Shaping a nanobody against ribosomal protein L29

The target is 50S ribosomal protein L29 from Planctomycetota: MLKDRSRIERQLTFSQQQLSVIEAKLETDGVTGKARTKNPVWRKLSAEHRQLRRRLYAVAALEKREADAAQRKADKANGVAAPVEA

The starting binder is a 125-residue nanobody: QVQLVETGGGLVQTGGSLRLSCKASGRTSSILIMGWFRQAPGKERDFVAKILWSIGYPTYADSVKGRFTISRDNASNMVYLLMNNLKPEDTAVYYCAATTKPGDDFYTPSDVDYWGQGTQVTVSS

Computed backbone of the complex, before any changes:
Amino acid sequence: MLKDRSRIERQLTFSQQQLSVIEAKLETDGVTGKARTKNPVWRKLSAEHRQLRRRLYAVAALEKREADAAQRKADKANGVAAPVEA
Amino acid sequence: QVQLVETGGGLVQTGGSLRLSCKASGRTSSILIMGWFRQAPGKERDFVAKILWSIGYPTYADSVKGRFTISRDNASNMVYLLMNNLKPEDTAVYYCAATTKPGDDFYTPSDVDYWGQGTQVTVSS
């Protein structure tokens, strides 16, 4: 899971650089904001970037579920020693 | 091409809080990752936290998870590190850091292109 996160993070840095290059070219031509959506290269690179973002968030969600499960296991072990009462 | 300037360091008691700020200037459009490293006396610079610039996704060293929060303000080119529940072992010079090189994942000092001057954080017991 950590290997997958690091790989996706590196891929995002390449994707961001490619997207920045096309955005800089479009800006030189006066094309910014939503106007960029008319450029097919920008659309391709933007879609690839969004896919990588989704994959990173999916890995992060799995890591959180695993961490929460480990915490519940730790809490249960401590709760076995919990006070008597009632 | 990129200049980083930190502010916000100081002396604080155990359990206290500080907020570090870093302003980036110059060719900031080249930045891919920004974050913080720290260097305790006699030690190497260690990763603390980073943010993937394009999507705002934060990552933390295990030793600071749950206590520190990194955030950004794209409009002002600012990155912040909110440090809560500070401990004496957090004492270090904190460096703002950035990379413009794709392929680096920002976990070691060799992954950093640009460093700030550093700001001292001292946590007393």
């Amino acid at each position: 899971m950590l290997k997958d996160r690091s790989r996706i993070e590196r891929q995002l840095t390449f994707s961001q650089q490619q997207l920045s290059v096309i955005e800089a070219k479009l800006e030189t031509d006066g094309v910014t904001g939503k106007a960029r959506t008319k450029n097919p290269v920008w659309r391709k690179l933007s879609a690839e970037h969004r896919q990588l973002r989704r994959r990173l968030y999916a890995v992060a969600a799995l890591e959180k579920r695993e961490a929460d499960a480990a915490q519940r296991k730790a809490d249960k072990a401590n709760g076995v020693a919990a006070p008597v009462e009632a | 091409q990129v200049q980083l300037v930190e502010t916000g360091g100081g002396l604080v008691q155990t359990g206290g809080s500080l907020r570090l700020s870093c302003k980036a200037s110059g060719r900031t459009s080249s930045i891919l990752i920004m974050g913080w490293f720290r260097q305790a006396p006699g030690k190497e610079r260690d990763f603390v936290a980073k943010i993937l610039w394009s999507i705002g996704y934060p990552t933390y060293a295990d030793s600071v998870k749950g206590r520190f929060t990194i955030s950004r303000d794209n409009a002002s080119n600012m990155v912040y590190l909110l440090m809560n529940n500070l401990k004496p072992e957090d004492t270090a010079v904190y460096y703002c850091a950035a990379t413009t090189k794709p392929g680096d994942d920002f976990y070691t000092p060799s992954d950093v292109d640009y460093w700030g001057q550093g700001t001292q954080v001292t946590v007393s017991s």

The site is helical, running along target residues Arg5 to Gln17 and His49 to Ala60 and mixing charged, polar and hydrophobic side chains. All three of the nanobody's binding loops, CDR1, CDR2 and CDR3, reach it. Numbering is sequential along each chain, with no antibody scheme applied. All structures and binding effects here are computed estimates that experiments would have to confirm. Every substitution is made in the binder, on the running best.

Trial 1. Would you rate Asp104→Thr + Tyr107→Asp as positive, negative or null for predicted affinity?

Result: Positive, most likely, and this becomes the running best. In CDR3, position 104 only grazes the target, and Asp107 gives up the tyrosine's hydrogen bond to target Glu9. Binder Thr59 now hydrogen-bonds to that glutamate and Leu52 packs against it, while binder Asp105 loses its bond to target Ser6. The gain may come from this rearrangement, but neither substitution can be credited alone.

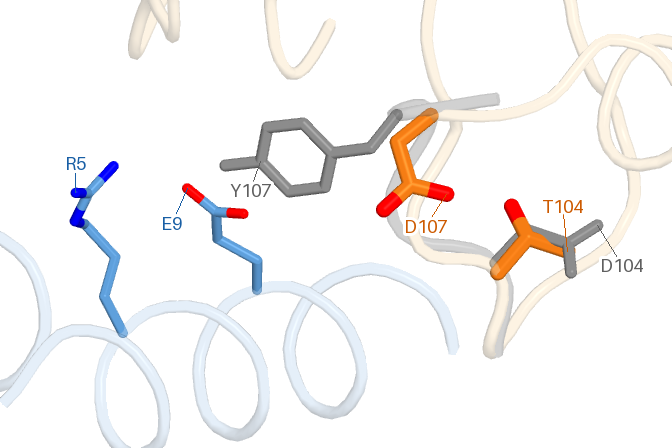
Tyr107→Asp and Asp104→Thr with target Arg5 and Glu9, showing old side chains in gray, new ones in orange and target residues in blue. Throughout, dashed lines are the polar contacts of just the one model drawn; only those that persist from model to model count as bonds in the text.

Trial 2. Should Pro102→Trp + Thr104→Asp + Asp105→Ser be avoided?

Result: Yes, predicted binding drops sharply. In CDR3, Pro102 rests on target Thr13, Phe14 and Gln17, and Asp105 forms a salt bridge with target Arg10. Tryptophan is far bulkier than proline, and serine has no charge. The variant has no reliable placement, so its contacts cannot be read.

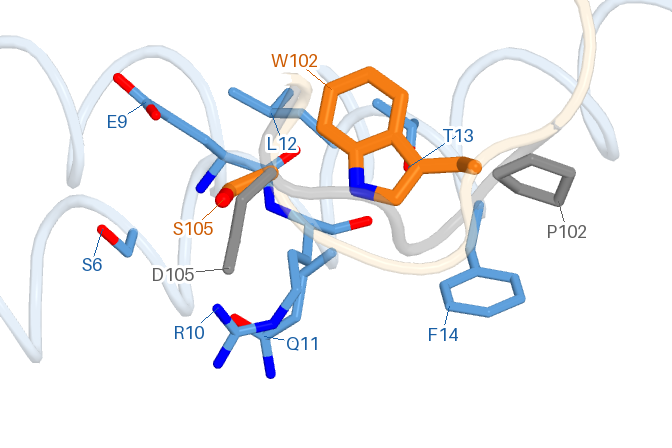
Pro102→Trp and Asp105→Ser overlaid on the earlier pose, near target Arg10, Thr13 and Phe14.

Trial 3. Is the Thr59→Asp + Pro102→Gly variant predicted to bind more tightly than the running best?

Result: No, far less tightly, and its position is uncertain. Aspartate puts a negative charge where CDR2's Thr59 bonded to target Glu9, inviting repulsion. Glycine removes the proline ring from target Phe14 and frees the backbone. Either could be responsible.

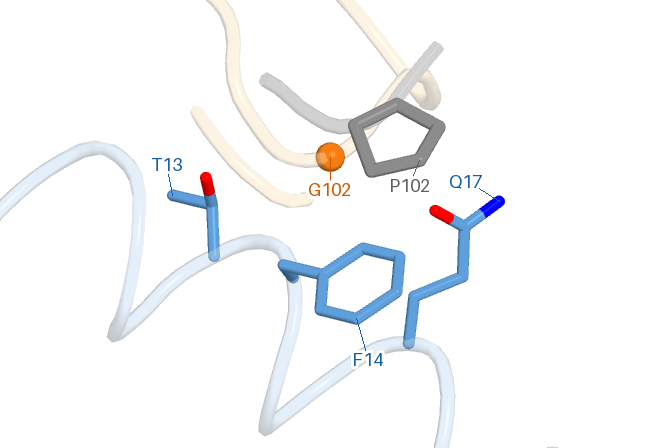
Pro102→Gly beside target Thr13, Phe14 and Gln17.

Trial 4. How does Tyr57→Met + Asp105→Val affect modelled recognition of the target?

Result: Recognition looks essentially the same, and neither substitution is kept. In CDR2, Met57 still covers target Leu56, Tyr57 and Ala60 but loses Arg5. Val105 packs against target Arg10 in place of the salt bridge. Binder Thr59 lets go of target Glu9, while binder Ile55 gains contacts with target Leu12 and Tyr57, perhaps balancing the losses.

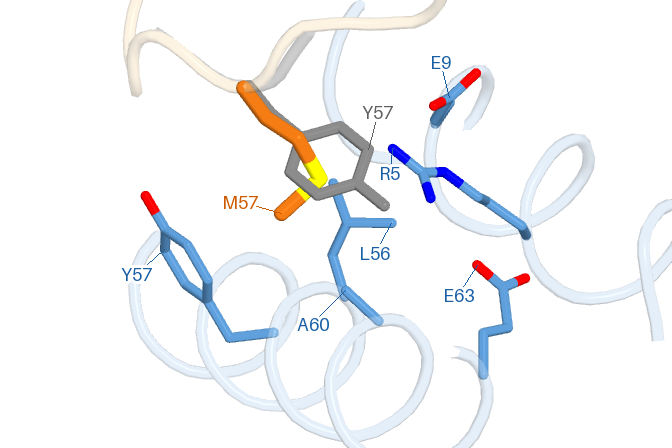
Tyr57→Met among target Arg5, Leu56, Tyr57 and Ala60.

Trial 5. Is Pro102→Val + Thr104→Asp positive, negative or null for predicted affinity?

Result: Strongly negative, most likely, with no dependable pose. Valine is hydrophobic and close to proline in size, but cannot lock the backbone over target Thr13 and Phe14. The starting design docked with Asp104, so suspicion falls mainly on losing the proline.

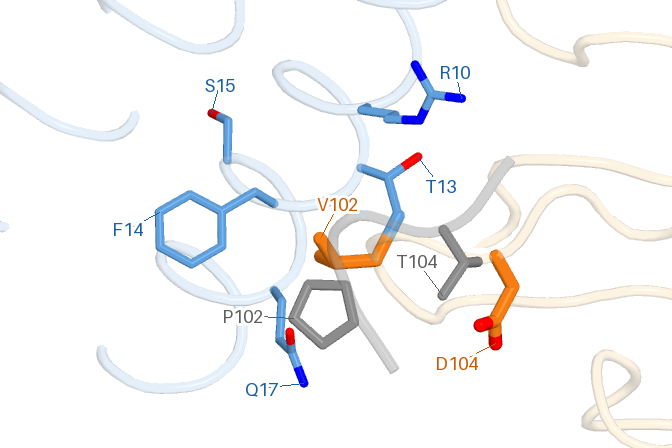
Pro102→Val and Thr104→Asp near target Arg10, Thr13, Phe14 and Gln17.

Trial 6. Should Ser54→Val + Tyr57→Phe + Thr108→Arg be avoided?

Result: No, it boosts predicted binding, and all three substitutions carry forward. In CDR2, Val54 still packs on target Gln16 but forgoes serine's hydrogen bonds to Gln16 and His49. Phe57 keeps the contacts with target Arg5, Leu56, Tyr57 and Ala60. Position 108 in CDR3 has no lasting contact before or after, and binder Leu32 and Leu52 lose packing on target Thr13 and Glu9, respectively. A less polar CDR2 may suit this surface, though the contacts alone do not explain the gain.

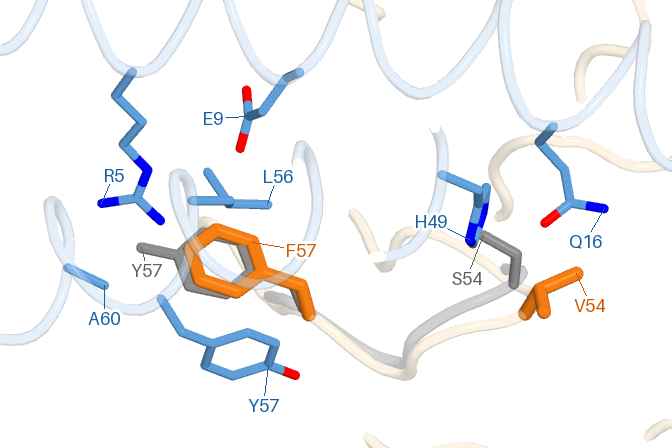
Tyr57→Phe and Ser54→Val with target Arg5, Gln16, His49, Leu56 and Tyr57.

Trial 7. Is the Lys50→Asn + Pro58→Asp variant expected to bind more tightly than the running best?

Result: No, much less tightly, and it cannot be placed with confidence. Neutral asparagine cannot reproduce the salt bridge from CDR2's Lys50 to target Glu9. Replacing Pro58, whose backbone bonds to target Arg5, may also loosen the loop.

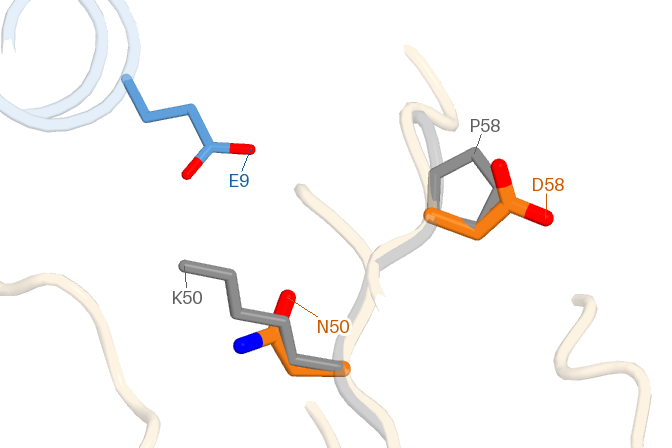
Lys50→Asn and Pro58→Asp overlaid on the earlier pose, with target Glu9.

Trial 8. What does Leu32→Thr + Ile55→Leu + Thr104→Gly do to modelled recognition?

Result: Recognition suffers badly, and no clear pose emerges. Threonine shortens the CDR1 side chain lying on target Gln16 and Gln17. Leucine shifts the branching of Ile55, which packs on target Arg53, and glycine makes CDR3 more flexible. Their separate effects are unknown.

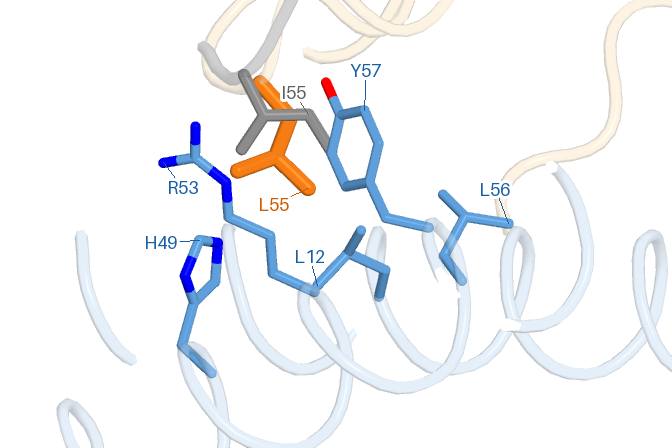
Ile55→Leu overlaid on the earlier pose, near target Leu12, Arg53 and Tyr57.

Trial 9. How would you rate Leu52→Gln + Phe57→Ile + Gly103→Pro for predicted affinity?

Result: Strongly negative, most likely, with the docking unresolved. Glutamine brings a polar group to the edge of target Leu12 and Leu56, and isoleucine removes the aromatic ring at binder position 57. Proline constrains CDR3 just where the Gly103 backbone hydrogen-bonds to target Thr13, which could disturb that bond.

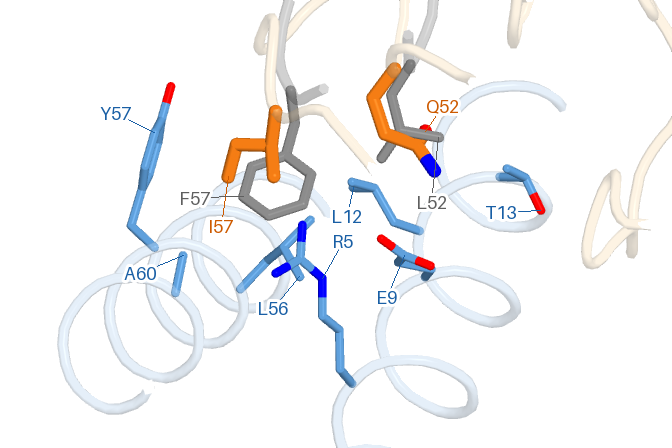
Phe57→Ile and Leu52→Gln with target Glu9, Leu12, Leu56 and Tyr57.

Trial 10. Should Pro58→Val + Thr59→Val + Gly103→Val be avoided?

Result: Yes, predicted binding falls steeply and the pose becomes uncertain. Val59 lacks the hydroxyl of Thr59, which by now bonds to both target Arg5 and Glu9. The other valines replace residues that bond to the target through their backbones, where loop shape probably matters.

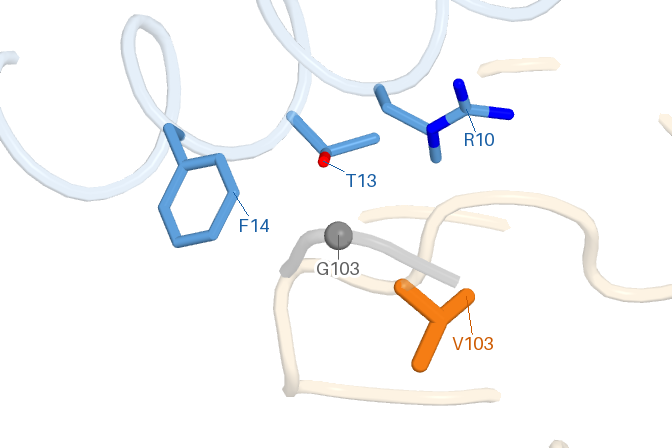
Gly103→Val overlaid on the earlier pose, beside target Arg10, Thr13 and Phe14.

Trial 11. Is the Phe57→Tyr + Thr104→Val + Asp105→Pro variant predicted to bind more tightly than the running best?

Result: No, less tightly. Tyrosine covers the same target residues as phenylalanine, and Val104 skims target Arg10 as threonine did. Pro105 loses the salt bridge to that arginine and puts nothing in its place, the most visible explanation.

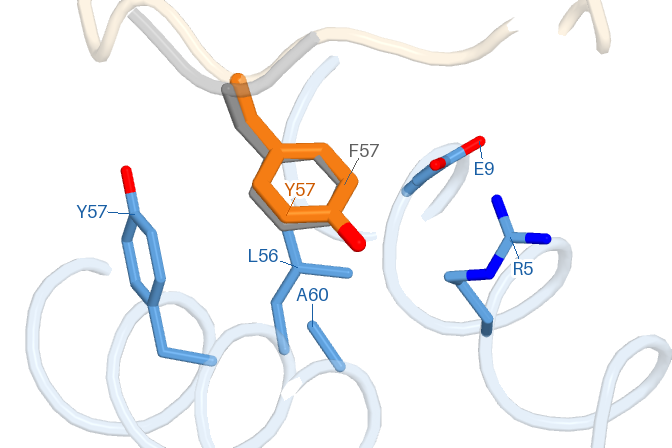
Phe57→Tyr with target Arg5, Leu56, Tyr57 and Ala60.

Trial 12. What is the expected effect of Pro102→Val + Asp105→Trp on recognition?

Result: Recognition suffers greatly, leaving no trustworthy pose. Two CDR3 contacts are altered together: the rigid ring on target Phe14, and the charge paired with target Arg10. Valine at 102 fares as poorly here as it did alongside Asp104.

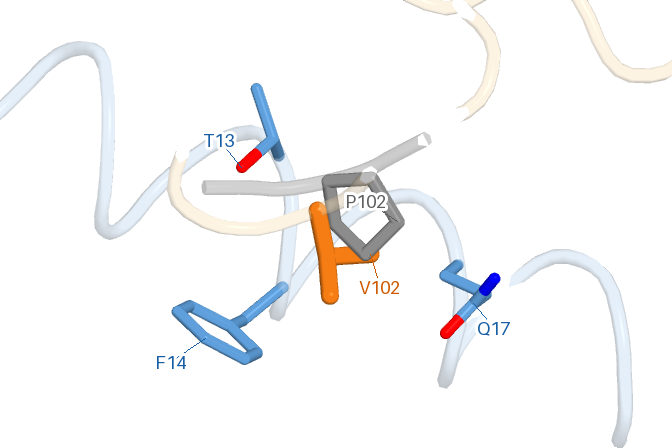
Pro102→Val beside target Thr13, Phe14 and Gln17.

Trial 13. Is Thr104→Asp + Asp105→Thr positive, negative or null for predicted affinity?

Result: Negative, most likely. Thr105 packs on target Arg10 without a salt bridge, and Asp104 only brushes target Thr13. Moving the negative charge back one residue apparently fails to preserve the pairing.

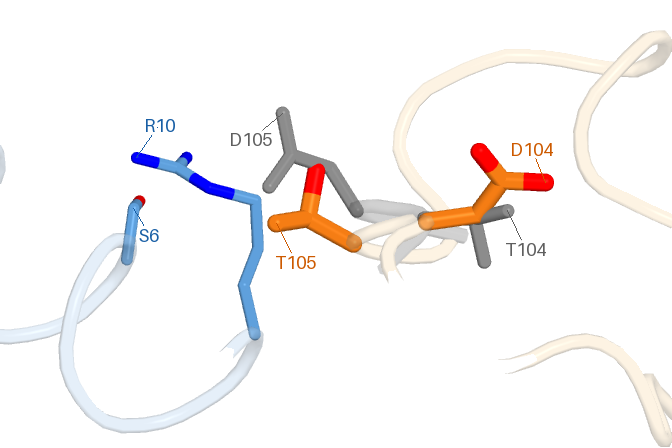
Asp105→Thr and Thr104→Asp with target Ser6 and Arg10.

Trial 14. Should Val54→Leu + Phe57→Pro be avoided?

Result: Yes, predicted binding drops. Leu54 still lies on target Gln16, and Pro57 touches the same residues as phenylalanine while adding a backbone hydrogen bond to target Arg5. Binder Leu52 also gains packing on target Glu9 and Leu12. The contacts do not account for the decline, a reminder that added contacts need not mean a better fit.

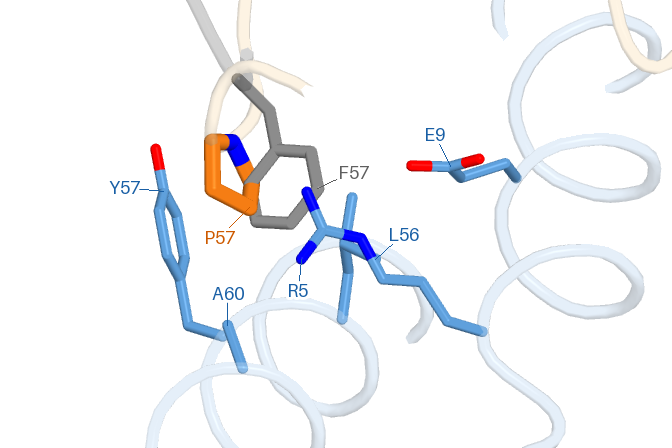
Phe57→Pro with target Arg5, Leu56, Tyr57 and Ala60.

Trial 15. Is the Leu32→Trp + Gly103→Phe variant expected to bind more tightly than the running best?

Result: No, far less tightly, with no convincing placement. Both substitutions put large rings against the same target helix, one at Gln16 and Gln17, the other where the binder's backbone meets Thr13. Crowding is a plausible cause.

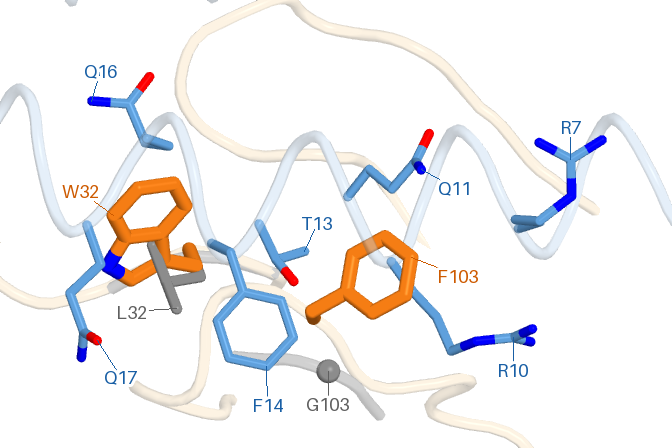
Leu32→Trp and Gly103→Phe overlaid on the earlier pose, near target Thr13, Phe14, Gln16 and Gln17.

Trial 16. How does Phe57→Tyr + Gly103→Ser + Asp105→Trp change modelled recognition?

Result: Recognition suffers severely, and the pose is unresolved. Earlier designs docked with tyrosine at 57, which points toward CDR3. Even a small serine may upset the glycine's approach to target Thr13, although the tryptophan replacing target Arg10's partner could equally be to blame.

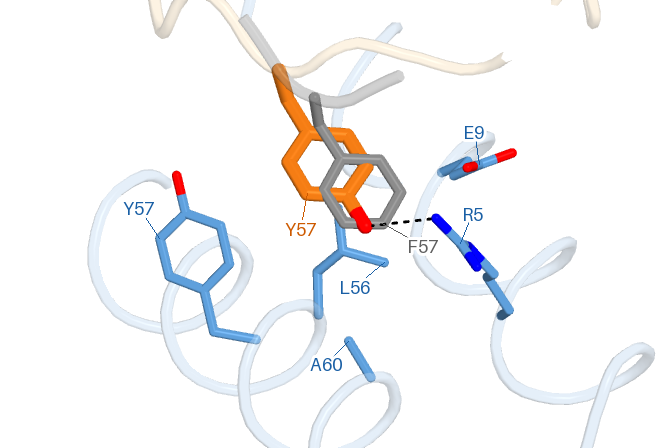
Phe57→Tyr near target Arg5, Glu9, Leu56 and Tyr57.

Trial 17. How would you rate Phe57→Tyr + Pro102→Phe for predicted affinity?

Result: Strongly negative, most likely, without a reliable pose. Tyrosine only restores a hydroxyl that earlier designs accommodated, so position 102 is the likelier cause. An aromatic ring might seem a natural partner for target Phe14, but apparently cannot stand in for the compact proline.

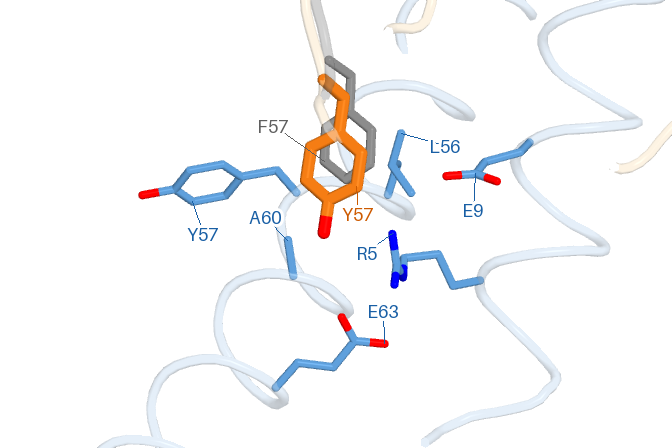
Phe57→Tyr among target Arg5, Leu56, Tyr57, Ala60 and Glu63.

Trial 18. Should Ile55→Thr + Gly56→Leu + Asp105→Gly be avoided?

Result: Yes, predicted binding drops. Thr55 keeps the packing on target Arg53 and the backbone bond to target Tyr57, and adds contact with target Leu12. Binder Leu56 loses glycine's faint touch on target Tyr57. Gly105 leaves target Arg10 altogether, the clearest loss, though not an isolated one.

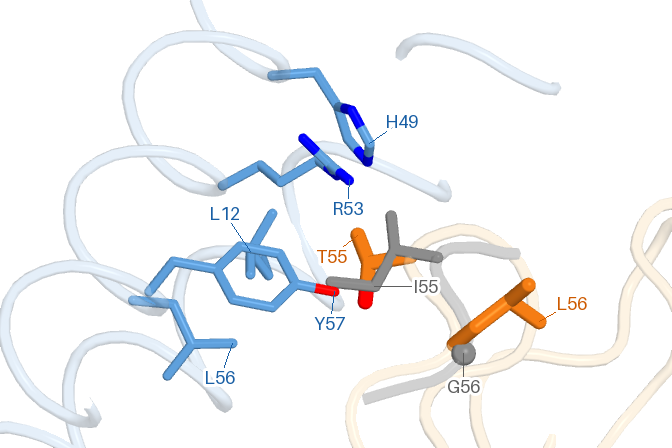
Ile55→Thr and Gly56→Leu with target Leu12, Arg53 and Tyr57.

Trial 19. Is the Phe57→Trp + Pro102→Tyr variant predicted to bind more tightly than the running best?

Result: No, much less tightly, and its placement is uncertain. Tryptophan enlarges the ring facing target Leu56, Tyr57 and Ala60, while tyrosine replaces the proline on target Phe14. Since every replacement of Pro102 accompanies a large loss, this says little about tryptophan itself.

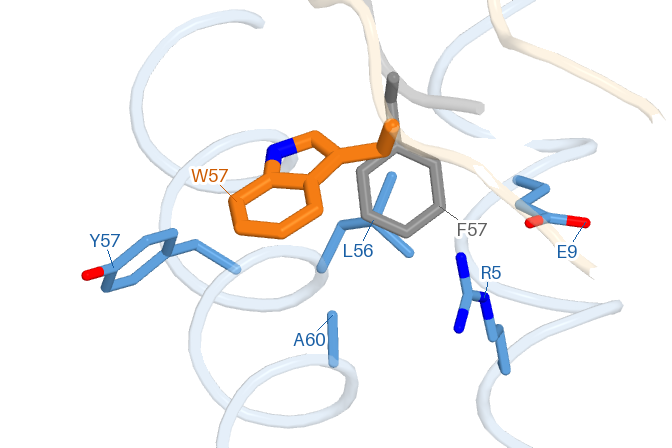
Phe57→Trp with target Arg5, Leu56, Tyr57 and Ala60.

The best design overall comes from trial 6 and carries Ser54→Val + Tyr57→Phe + Asp104→Thr + Tyr107→Asp + Thr108→Arg. It is predicted to bind far better than the start, with moderate confidence in its interface.

Its sequence is: QVQLVETGGGLVQTGGSLRLSCKASGRTSSILIMGWFRQAPGKERDFVAKILWVIGFPTYADSVKGRFTISRDNASNMVYLLMNNLKPEDTAVYYCAATTKPGTDFDRPSDVDYWGQGTQVTVSS

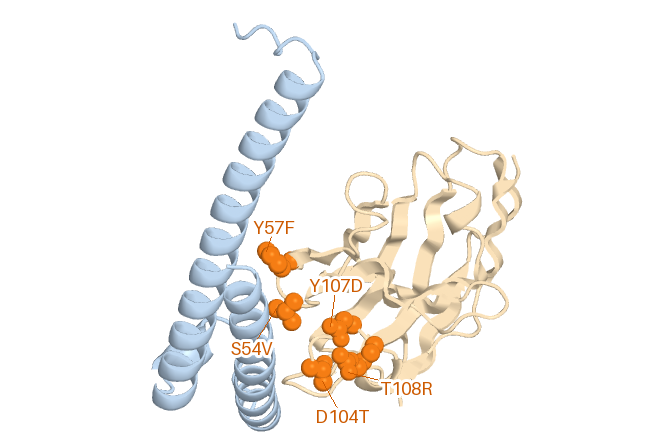
The whole final complex, with the target in pale blue, the binder in pale orange and side chains that differ from the start as orange spheres.

So what does this target want from a binder? The predictions favor a compact CDR3 against target Thr13 and Phe14, with proline at 102 and glycine at 103. Every variant replacing either fares far worse, although each also carries other substitutions. They favor aspartate at binder position 105 for target Arg10; valine there breaks even in one combination, while every other replacement accompanies a decline.

In CDR2, the predictions favor Lys50 to pair with target Glu9, the Thr59 hydroxyl to bond with target Glu9 and Arg5, and Pro58 presenting its backbone to that arginine. Hydrophobic side chains complete the interface: binder Phe57 over target Leu56, Tyr57 and Ala60, Ile55 on target Arg53, Val54 and Leu32 at target Gln16, and Ile33 on target Thr13. Methionine or tyrosine at 57 can also sustain a modelled pose.

The predictions argue against altering the Pro102–Gly103 pair, adding bulky rings along the target's Arg10 to Gln17 stretch, or stripping target Glu9 of its lysine and threonine partners.